# Reshaping a minibinder against a Bacillus Rha family regulator

The starting design was an 88-residue helical minibinder, set against an Rha family transcriptional regulator from the Bacillus cereus group.

Target: MSRLQAIQHPVSHLVFLEGNDLVTDSLTVADVFNKRHADVLKSIESLNCSKEFSERNFSLAEYKDAQQKIRPKYLLKRDGLMFWLWDIRVKELLK

Starting binder: SNSLSLSEKVRLLFGAFTLIFAAAAKGKISEEEVDAILEQLREQVRDNPELARWVDEFRRGVKRRRKDPEELERWQERFERRFLERFA

Predicted structure:
């Protein structure tokens, strides 16, 4: 029986794990980038990338919110986080 | 593969810069963490002098503006646009 918890790391760990290791989750991404978690989930699901890339780099998981309700989140590997950052920030800057 | 492609290095650098800026704005990154990240970035792109210069420029820009959050934010936008203009 696994009691997996959300990955919570100092910011430096989000960037520099060796290889394409799991680095963060969508809750942390939402907090660091001051975005609504629902908006982060939608943006991950809307990325213009192959299904194979998406399945390799973003994994669905669950967490309990403050009201003890089970909610979805994504776990992100480094390459997924970097692709998401590129896509989101480029769109923001080029508006 | 044992080495990153150019496009992977570009994405790694841009992502790391963006993350440092965002975390710094929220007070969630220490000077030690910034230094560690930048040292590792420079190592990962050491075979590309142009990308290494972008890392060095980022380091100097953040250091120069460390105590002026509003100027750092304005500089961030200029720096990111120049980076994307070069590599996007």
């Amino acid at each position: 029986m696994s009691r997996l918890q959300a990955i919570q790391h100092p910011v430096s760990h989000l960037v520099f794990l060796e290889g394409n290791d799991l680095v963060t989750d969508s809750l942390t991404v939402a907090d660091v980038f001051n975005k609504r978690h629902a908006d982060v989930l939608k943006s991950i699901e809307s990325l213009n990338c192959s299904k194979e890339f998406s399945e390799r780099n973003f994994s669905l998981a669950e967490y309990k919110d403050a009201q003890q309700k089970i909610r979805p989140k994504y776990l992100l590997k480094r390459d997924g986080l970097m692709f998401w950052l590129w896509d989101i920030r480029v769109k923001e800057l080029l508006k | 593969s044992n080495s990153l492609s150019l496009s992977e290095k570009v994405r790694l650098l841009f992502g790391a810069f963006t993350l440092i800026f965002a975390a710094a704005a929220k007070g969630k990154i220490s000077e030690e963490e910034v230094d560690a990240i930048l040292e590792q970035l420079r190592e990962q792109v050491r075979d590309n002098p142009e990308l290494a210069r972008w890392v060095d420029e980022f380091r100097r820009g953040v250091k120069r503006r460390r105590k002026d959050p509003e100027e750092l934010e304005r500089w961030q936008e200029r720096f990111e646009r120049r980076f994307l203009e070069r590599f996007a």

The binder's first helix lay along a largely hydrophobic surface running from the target's Phe33 to Trp86. Its second helix met target Ser12, Val15 and Phe16, and its fourth reached target Arg89, Val90 and Leu93. All structures and binding effects here were computed, not observed.

Each mutant was made from the baseline, the best design up to that point, and compared with it. Replacements were always in the binder.

## Methionine in place of Phe14, isoleucine in place of Arg81

Phe14 packed against target Trp86 and Arg89, while Arg81 hydrogen-bonded to target Leu93's backbone. Modelled binding fell sharply, and the mutant had no reliable placement. Losing either the aromatic ring or the hydrogen-bond donor could have been responsible.

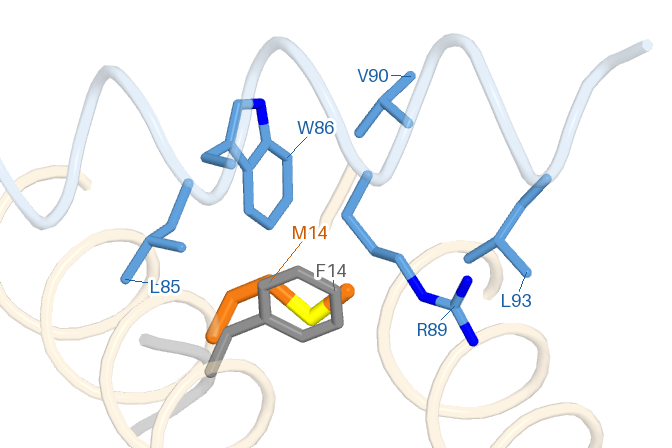
Methionine in place of Phe14, near target Trp86 and Arg89; close-ups show old side chains gray, new ones orange and target residues blue. Only one of the repeated predictions is pictured each time, with dashes for its possible hydrogen bonds; the text counts only contacts that most of the models share.

## Leucine in place of Arg11, tyrosine in place of Glu80

Arg11 lay against target Phe83 and Trp86, and Glu80 formed a salt bridge with target Arg89. The pair appeared to compromise predicted binding severely, leaving the pose uncertain. Leucine lacked arginine's reach, and tyrosine offered no negative charge; either might have mattered.

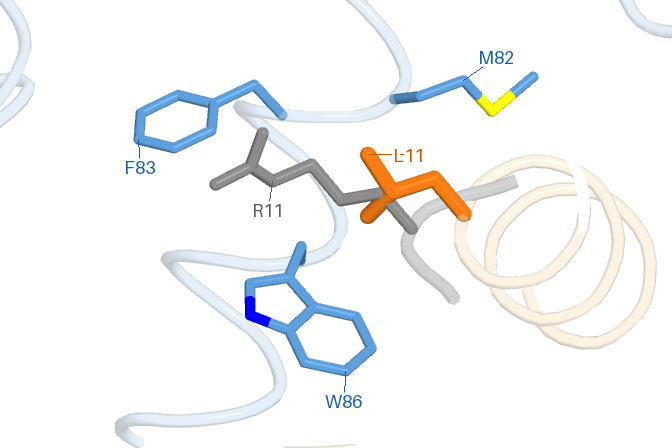
Leucine in place of Arg11, beside target Phe83 and Trp86.

## Leucine in place of Arg11, proline in place of Ala22

The same replacement of Arg11 now came with one at Ala22, which touched target Phe33. The model said the interface was greatly weakened and gave no trustworthy pose. Proline may have disrupted the first helix, though the leucine remained a suspect.

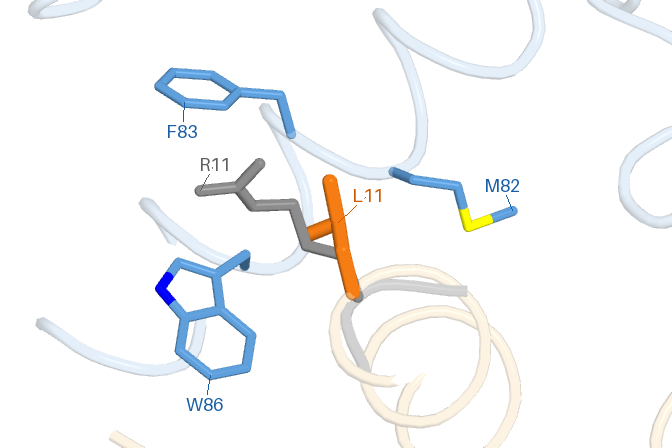
Leucine in place of Arg11, overlaid on the earlier pose near target Phe83 and Trp86.

## Asparagine in place of Gln44, lysine in place of Leu84

Gln44 only grazed target Arg78, whereas Leu84 packed against target Trp86 and Val90. This mutant badly underperformed the baseline in the prediction, and its position was unresolved. Putting a charge on that hydrophobic patch seemed the likelier cost.

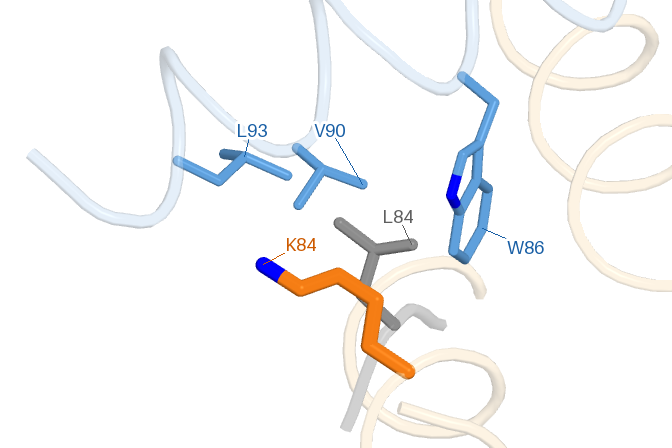
Lysine in place of Leu84, near target Trp86 and Val90.

## Isoleucine in place of Glu80, glutamate in place of Arg81, glutamine in place of Ala88

The old residues met target Arg89, Leu93 and Trp86, respectively. The mutant was predicted to be a far worse binder, with no dependable pose. Removing the side chains behind both a salt bridge and a hydrogen bond plausibly loosened the fourth helix's hold.

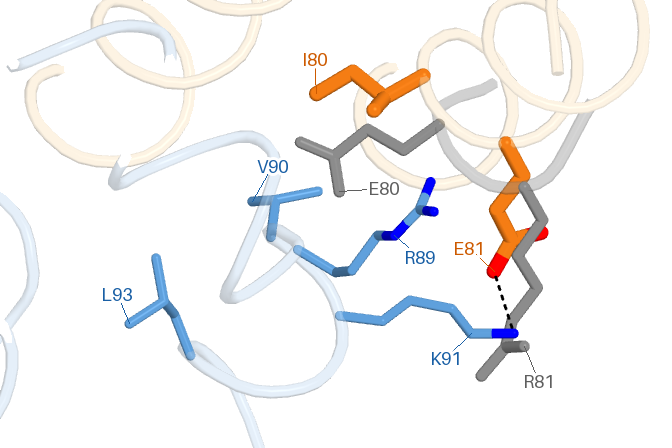
Isoleucine in place of Glu80 and glutamate in place of Arg81, near target Arg89 and Leu93.

## Glycine in place of Ile37, asparagine in place of Glu80

Ile37 rested on target Ser12 and Val15, and Glu80 paired with target Arg89. The computed verdict was a heavily impaired binder that could not be placed with confidence. Glycine removes packing and tends to destabilize helices, while asparagine cannot form a salt bridge.

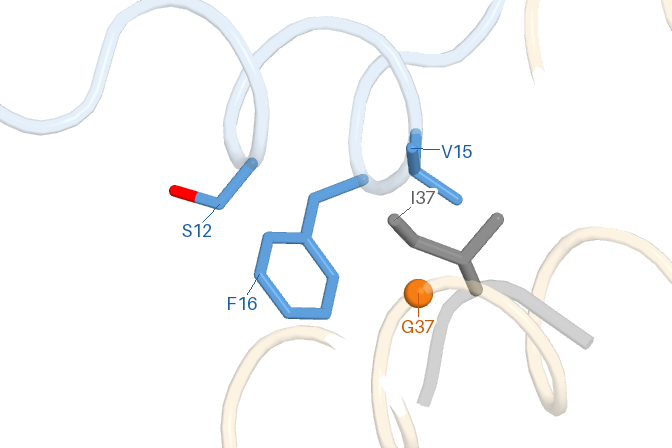
Glycine in place of Ile37, beside target Ser12 and Val15.

## Aspartate in place of Leu19, phenylalanine in place of Glu33

Leu19 nestled among target Leu14, Val15 and Phe33, and the binder's Glu33 hydrogen-bonded to target Ser12. Modelled binding dropped steeply, and no clear pose emerged. Burying aspartate among oily side chains was probably costly, and phenylalanine could not supply the hydrogen bond.

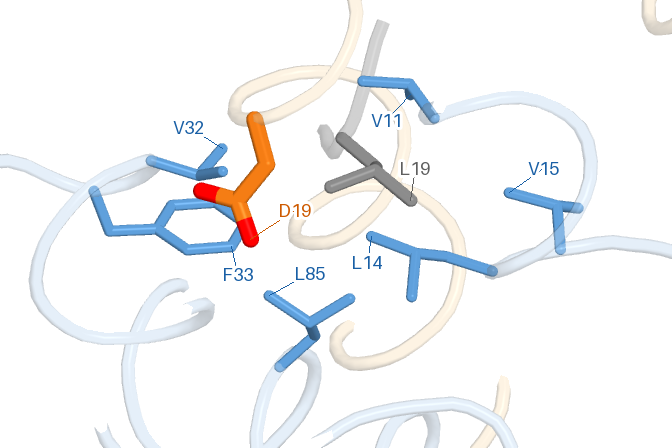
Aspartate in place of Leu19, overlaid on the earlier pose among target Leu14, Val15 and Phe33.

## Aspartate in place of Glu80, histidine in place of Leu84

Glu80 engaged target Arg89, next to Leu84's contact with target Trp86 and Val90. These replacements appeared to damage predicted binding greatly, leaving the docking in doubt. Aspartate kept the charge but may have been too short, or histidine may have been too polar.

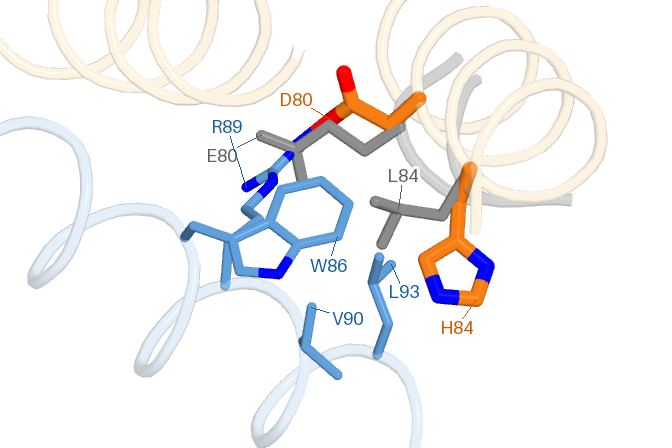
Histidine in place of Leu84 and aspartate in place of Glu80, near target Trp86, Arg89 and Val90.

## Arginine in place of Gly15, methionine in place of Glu80

Gly15 lightly brushed target Met82 and Leu85, while Glu80 held the salt bridge to target Arg89. The model indicated a much weaker interface, without a credible pose. Arginine may have found no room where glycine sat, and methionine gave up the charge pairing.

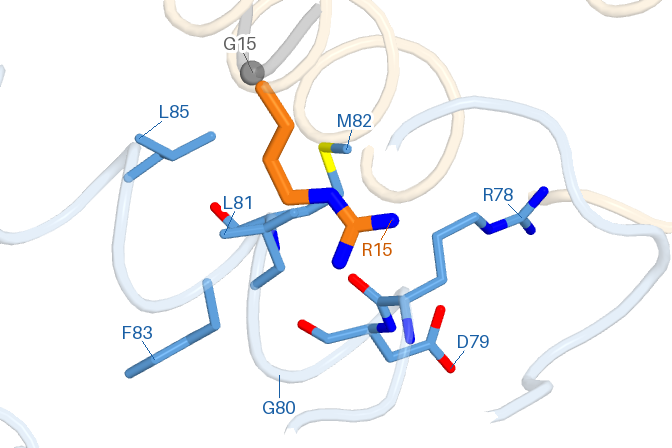
Arginine in place of Gly15, overlaid on the earlier pose near target Met82 and Leu85.

## Tyrosine in place of Phe14, methionine in place of Ala22

Phe14 leaned on target Trp86 and Arg89, and Ala22 on target Phe33. With these replacements, the binder fell far short of the baseline in the model, and its placement was unreliable. Both added bulk, perhaps where the fit was already close.

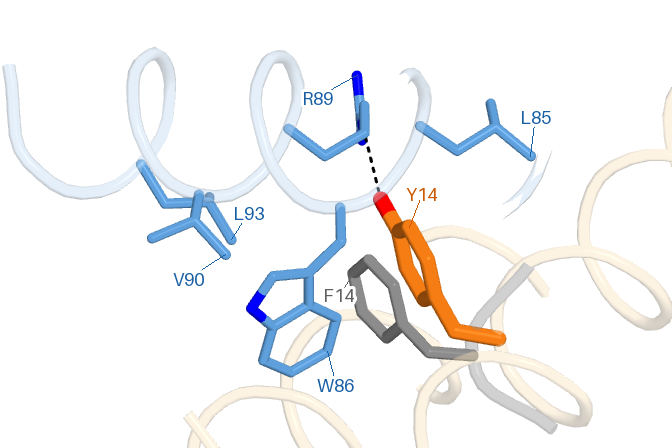
Tyrosine in place of Phe14, beside target Trp86 and Arg89.

## Methionine in place of Leu19, phenylalanine in place of Leu84

Leu19 touched target Leu14, Val15 and Phe33; Leu84 touched target Trp86 and Val90. The mutant was expected to bind far worse and had no convincing pose. Both sites stayed hydrophobic, so shape may have mattered, but the contacts offered no explanation.

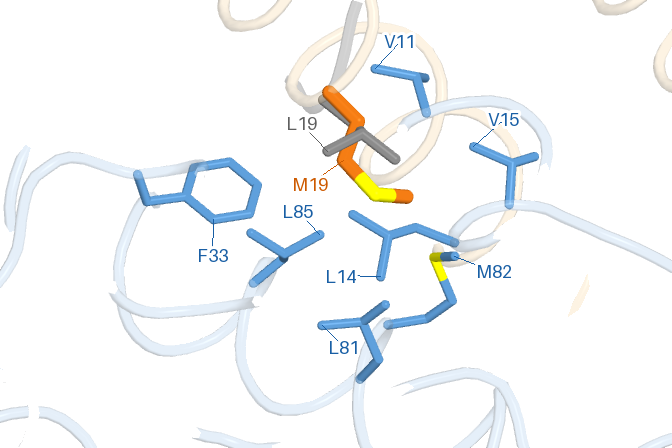
Methionine in place of Leu19, among target Leu14, Val15 and Phe33.

## Leucine in place of Phe14, isoleucine in place of Ala22

Phe14's ring met target Trp86 and Arg89, and Ala22's methyl group met target Phe33. The prediction was a severely impaired binder of uncertain position. Leucine may have covered less surface, or branched isoleucine may have crowded its neighbor.

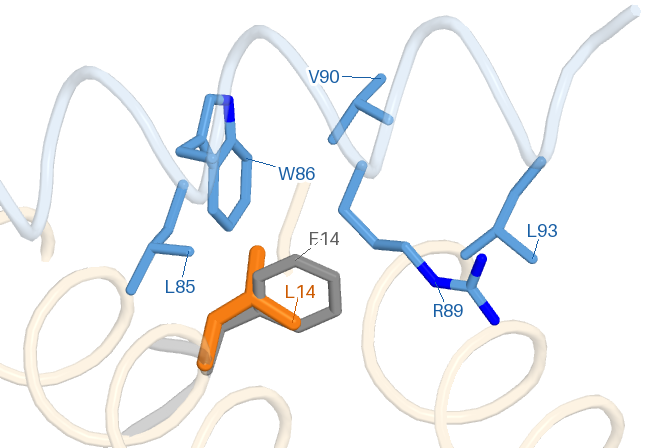
Leucine in place of Phe14, overlaid on the earlier pose near target Trp86 and Arg89.

## Aspartate in place of Lys26, arginine in place of Lys28, phenylalanine in place of Ala88

Lys26 hydrogen-bonded to target Asp31's backbone, Lys28 formed a salt bridge with that residue, and Ala88 touched target Trp86. Computed binding moved far downward, with no settled pose. The new aspartate could have repelled target Asp31, although the other replacements could not be cleared.

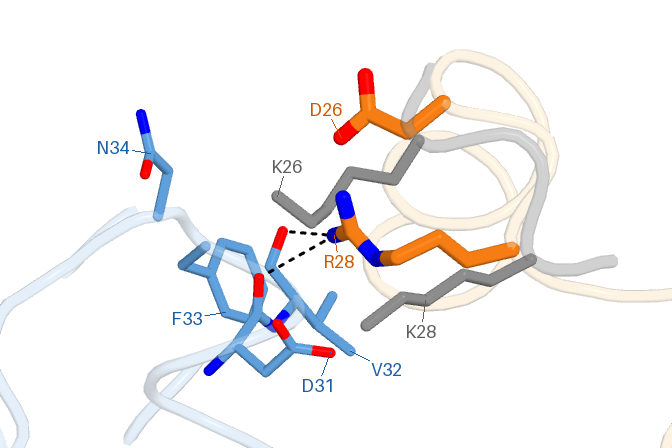
Arginine in place of Lys28 and aspartate in place of Lys26, near target Asp31 and Val32.

## Tyrosine in place of Phe58, glutamate in place of Gln76

Phe58, in the third helix, had no lasting target contact, and Gln76 only skimmed target Arg89. The pair appeared to boost predicted binding, and this mutant became the baseline. Tyr58 still made no steady contact, and Glu76 still only skimmed the arginine. Charge attraction may have helped, but the contacts did not explain the gain.

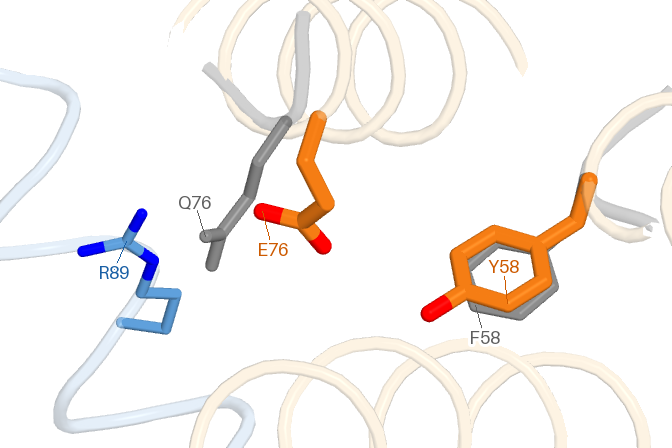
Glutamate in place of Gln76 and tyrosine in place of Phe58, with target Arg89.

## Isoleucine in place of Phe14, tryptophan in place of Ala22, lysine in place of Ile37

In the new baseline, Phe14 packed against target Trp86 and Arg89, Ala22 against target Val32 and Phe33, and Ile37 against target Ser12 and Val15. The model said the interface was drastically weakened and could not place the binder reliably. Lost aromatic packing, crowding and an ill-placed charge were all possible causes.

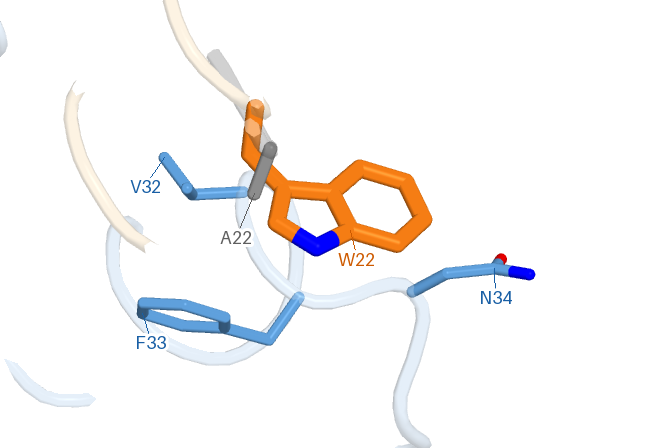
Tryptophan in place of Ala22, near target Val32 and Phe33.

## Valine in place of Thr18, phenylalanine in place of Leu19, methionine in place of Ala23

Thr18 grazed target Phe33, Leu85 and Arg89, and Ala23 grazed target Val32. Leu19 now packed against target Val11, Leu14 and Phe33. With all three replaced, the binder outperformed the baseline in the prediction and succeeded it.

Val18 packed against target Phe33 and Arg89, and Met23 against target Val11 and Val32. Phe19 reached target Val11, Phe16, Phe33 and Leu81. Fuller hydrophobic packing probably outweighed the loss of a salt bridge this baseline had between binder Lys26 and target Asp31, though no single replacement could be credited.

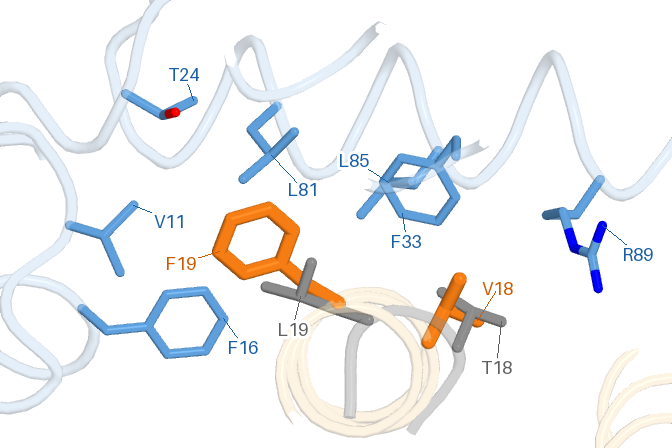
Phenylalanine in place of Leu19 and valine in place of Thr18, among target Val11, Phe16, Phe33, Leu81 and Arg89.

## Arginine in place of Gln44, leucine in place of Ala88

Gln44 by now had no steady partner, while Ala88 rested on target Trp86. The mutant was predicted to be a better binder and became the baseline.

Arg44 formed a salt bridge with target Asp79, despite lying near the like-charged target Arg78, and Leu88 kept the tryptophan contact. The pose shifted: binder Glu8 and Arg11 gained packing on target Phe83, and Arg11 hydrogen-bonded to target Asn48's backbone. Meanwhile, binder Val18 and Phe19 left target Phe33. The salt bridge, the larger leucine or the reseating could each have contributed.

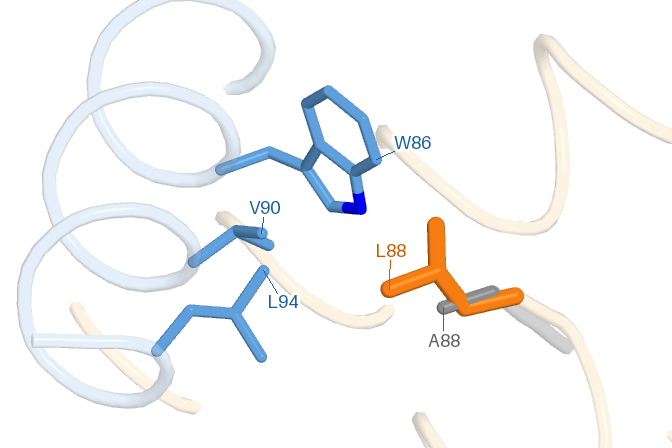
Leucine in place of Ala88, near target Trp86, Val90 and Leu94, with the old binder overlaid on the new pose.

## Aspartate in place of Glu8, glutamate in place of Lys28, tyrosine in place of Leu84

Glu8 packed against target Phe83, Lys28 just brushed target Ser12, and Leu84 sat on target Val90. The computed verdict was an impaired binder, so the baseline stayed.

Asp8 kept its contact, Glu28 made a backbone hydrogen bond with target Ser12, and Tyr84 touched target Val90 and Leu93. However, binder Glu77 and Arg81 both lost hold of target Leu93, suggesting that the larger ring had displaced them.

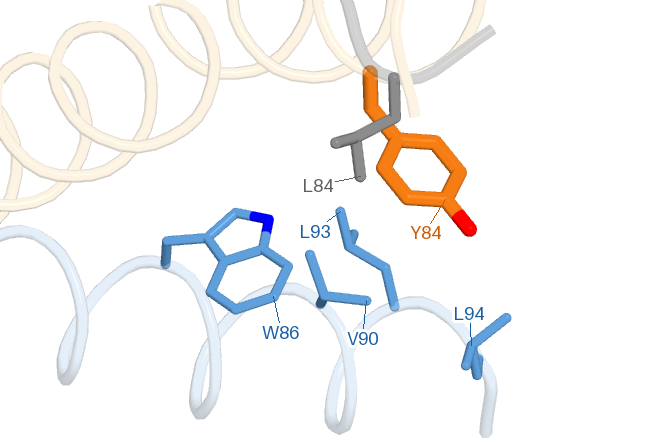
Tyrosine in place of Leu84, beside target Val90 and Leu93.

## Leucine in place of Phe14, leucine in place of Phe19, valine in place of Ala22

Phe14 packed against target Trp86, Arg89 and Val90, Phe19 against target Leu81, Met82 and Leu85, and Ala22 against target Phe33. Modelled binding fell far below the baseline's.

The pose moved. The binder's Leu14 missed target Val90, and Leu19 traded target Leu81 and Met82 for Phe33. Val22 added target Val32, but binder Arg11 lost its hydrogen bond to target Asn48. The smaller leucines probably filled the surface less well, though valine may also have nudged the helix.

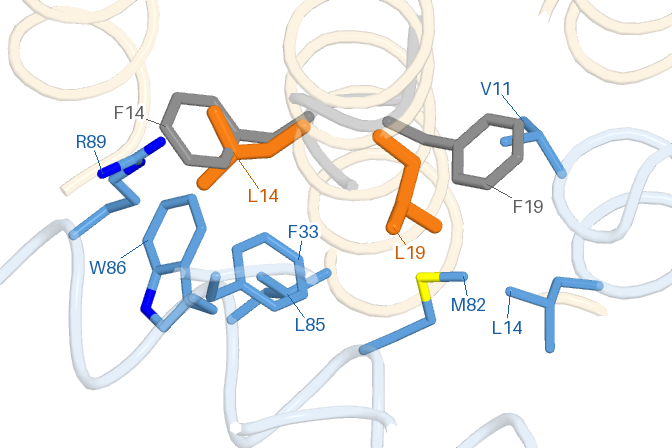
Leucines in place of Phe19 and Phe14, near target Phe33, Met82, Leu85 and Trp86, with the old binder overlaid on the new pose.

## What the target asked of a binder

The best design carried Val18, Phe19, Met23, Arg44, Tyr58, Glu76 and Leu88. It was predicted to bind far better than the start, with a confidently modelled interface.

Final binder: SNSLSLSEKVRLLFGAFVFIFAMAAKGKISEEEVDAILEQLRERVRDNPELARWVDEYRRGVKRRRKDPEELERWEERFERRFLERFL

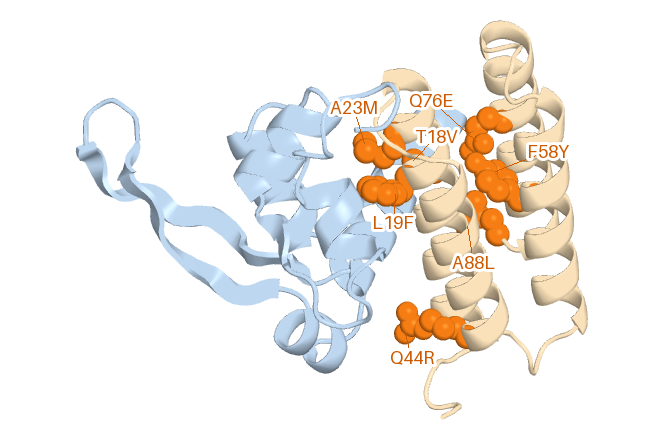
The final complex, with target pale blue, binder pale orange and side chains that differ from the start as orange spheres.

Because replacements always came in groups, the lessons for individual positions remained inferences. The predictions favored hydrophobic cover of the target's helical surface from Leu81 to Val90. On the binder, that meant phenylalanines at 14 and 19, valine at 18, and leucines at 12, 84 and 88, with a small alanine at 22 against target Phe33.

Around that core, they favored long polar side chains: binder Arg11 reaching target Asn48, Gln40 reaching Arg78, Arg44 pairing with Asp79, Glu80 pairing with Arg89, and Arg81 meeting the backbone of Leu93.

The predictions argued against charges on hydrophobic contacts, extra bulk at binder positions 15 and 22, and proline or glycine introduced into the contacting helices. Every mutant that replaced the binder's Phe14, Ala22, Glu80 or Leu84 was predicted to bind worse, even when the replacement looked conservative.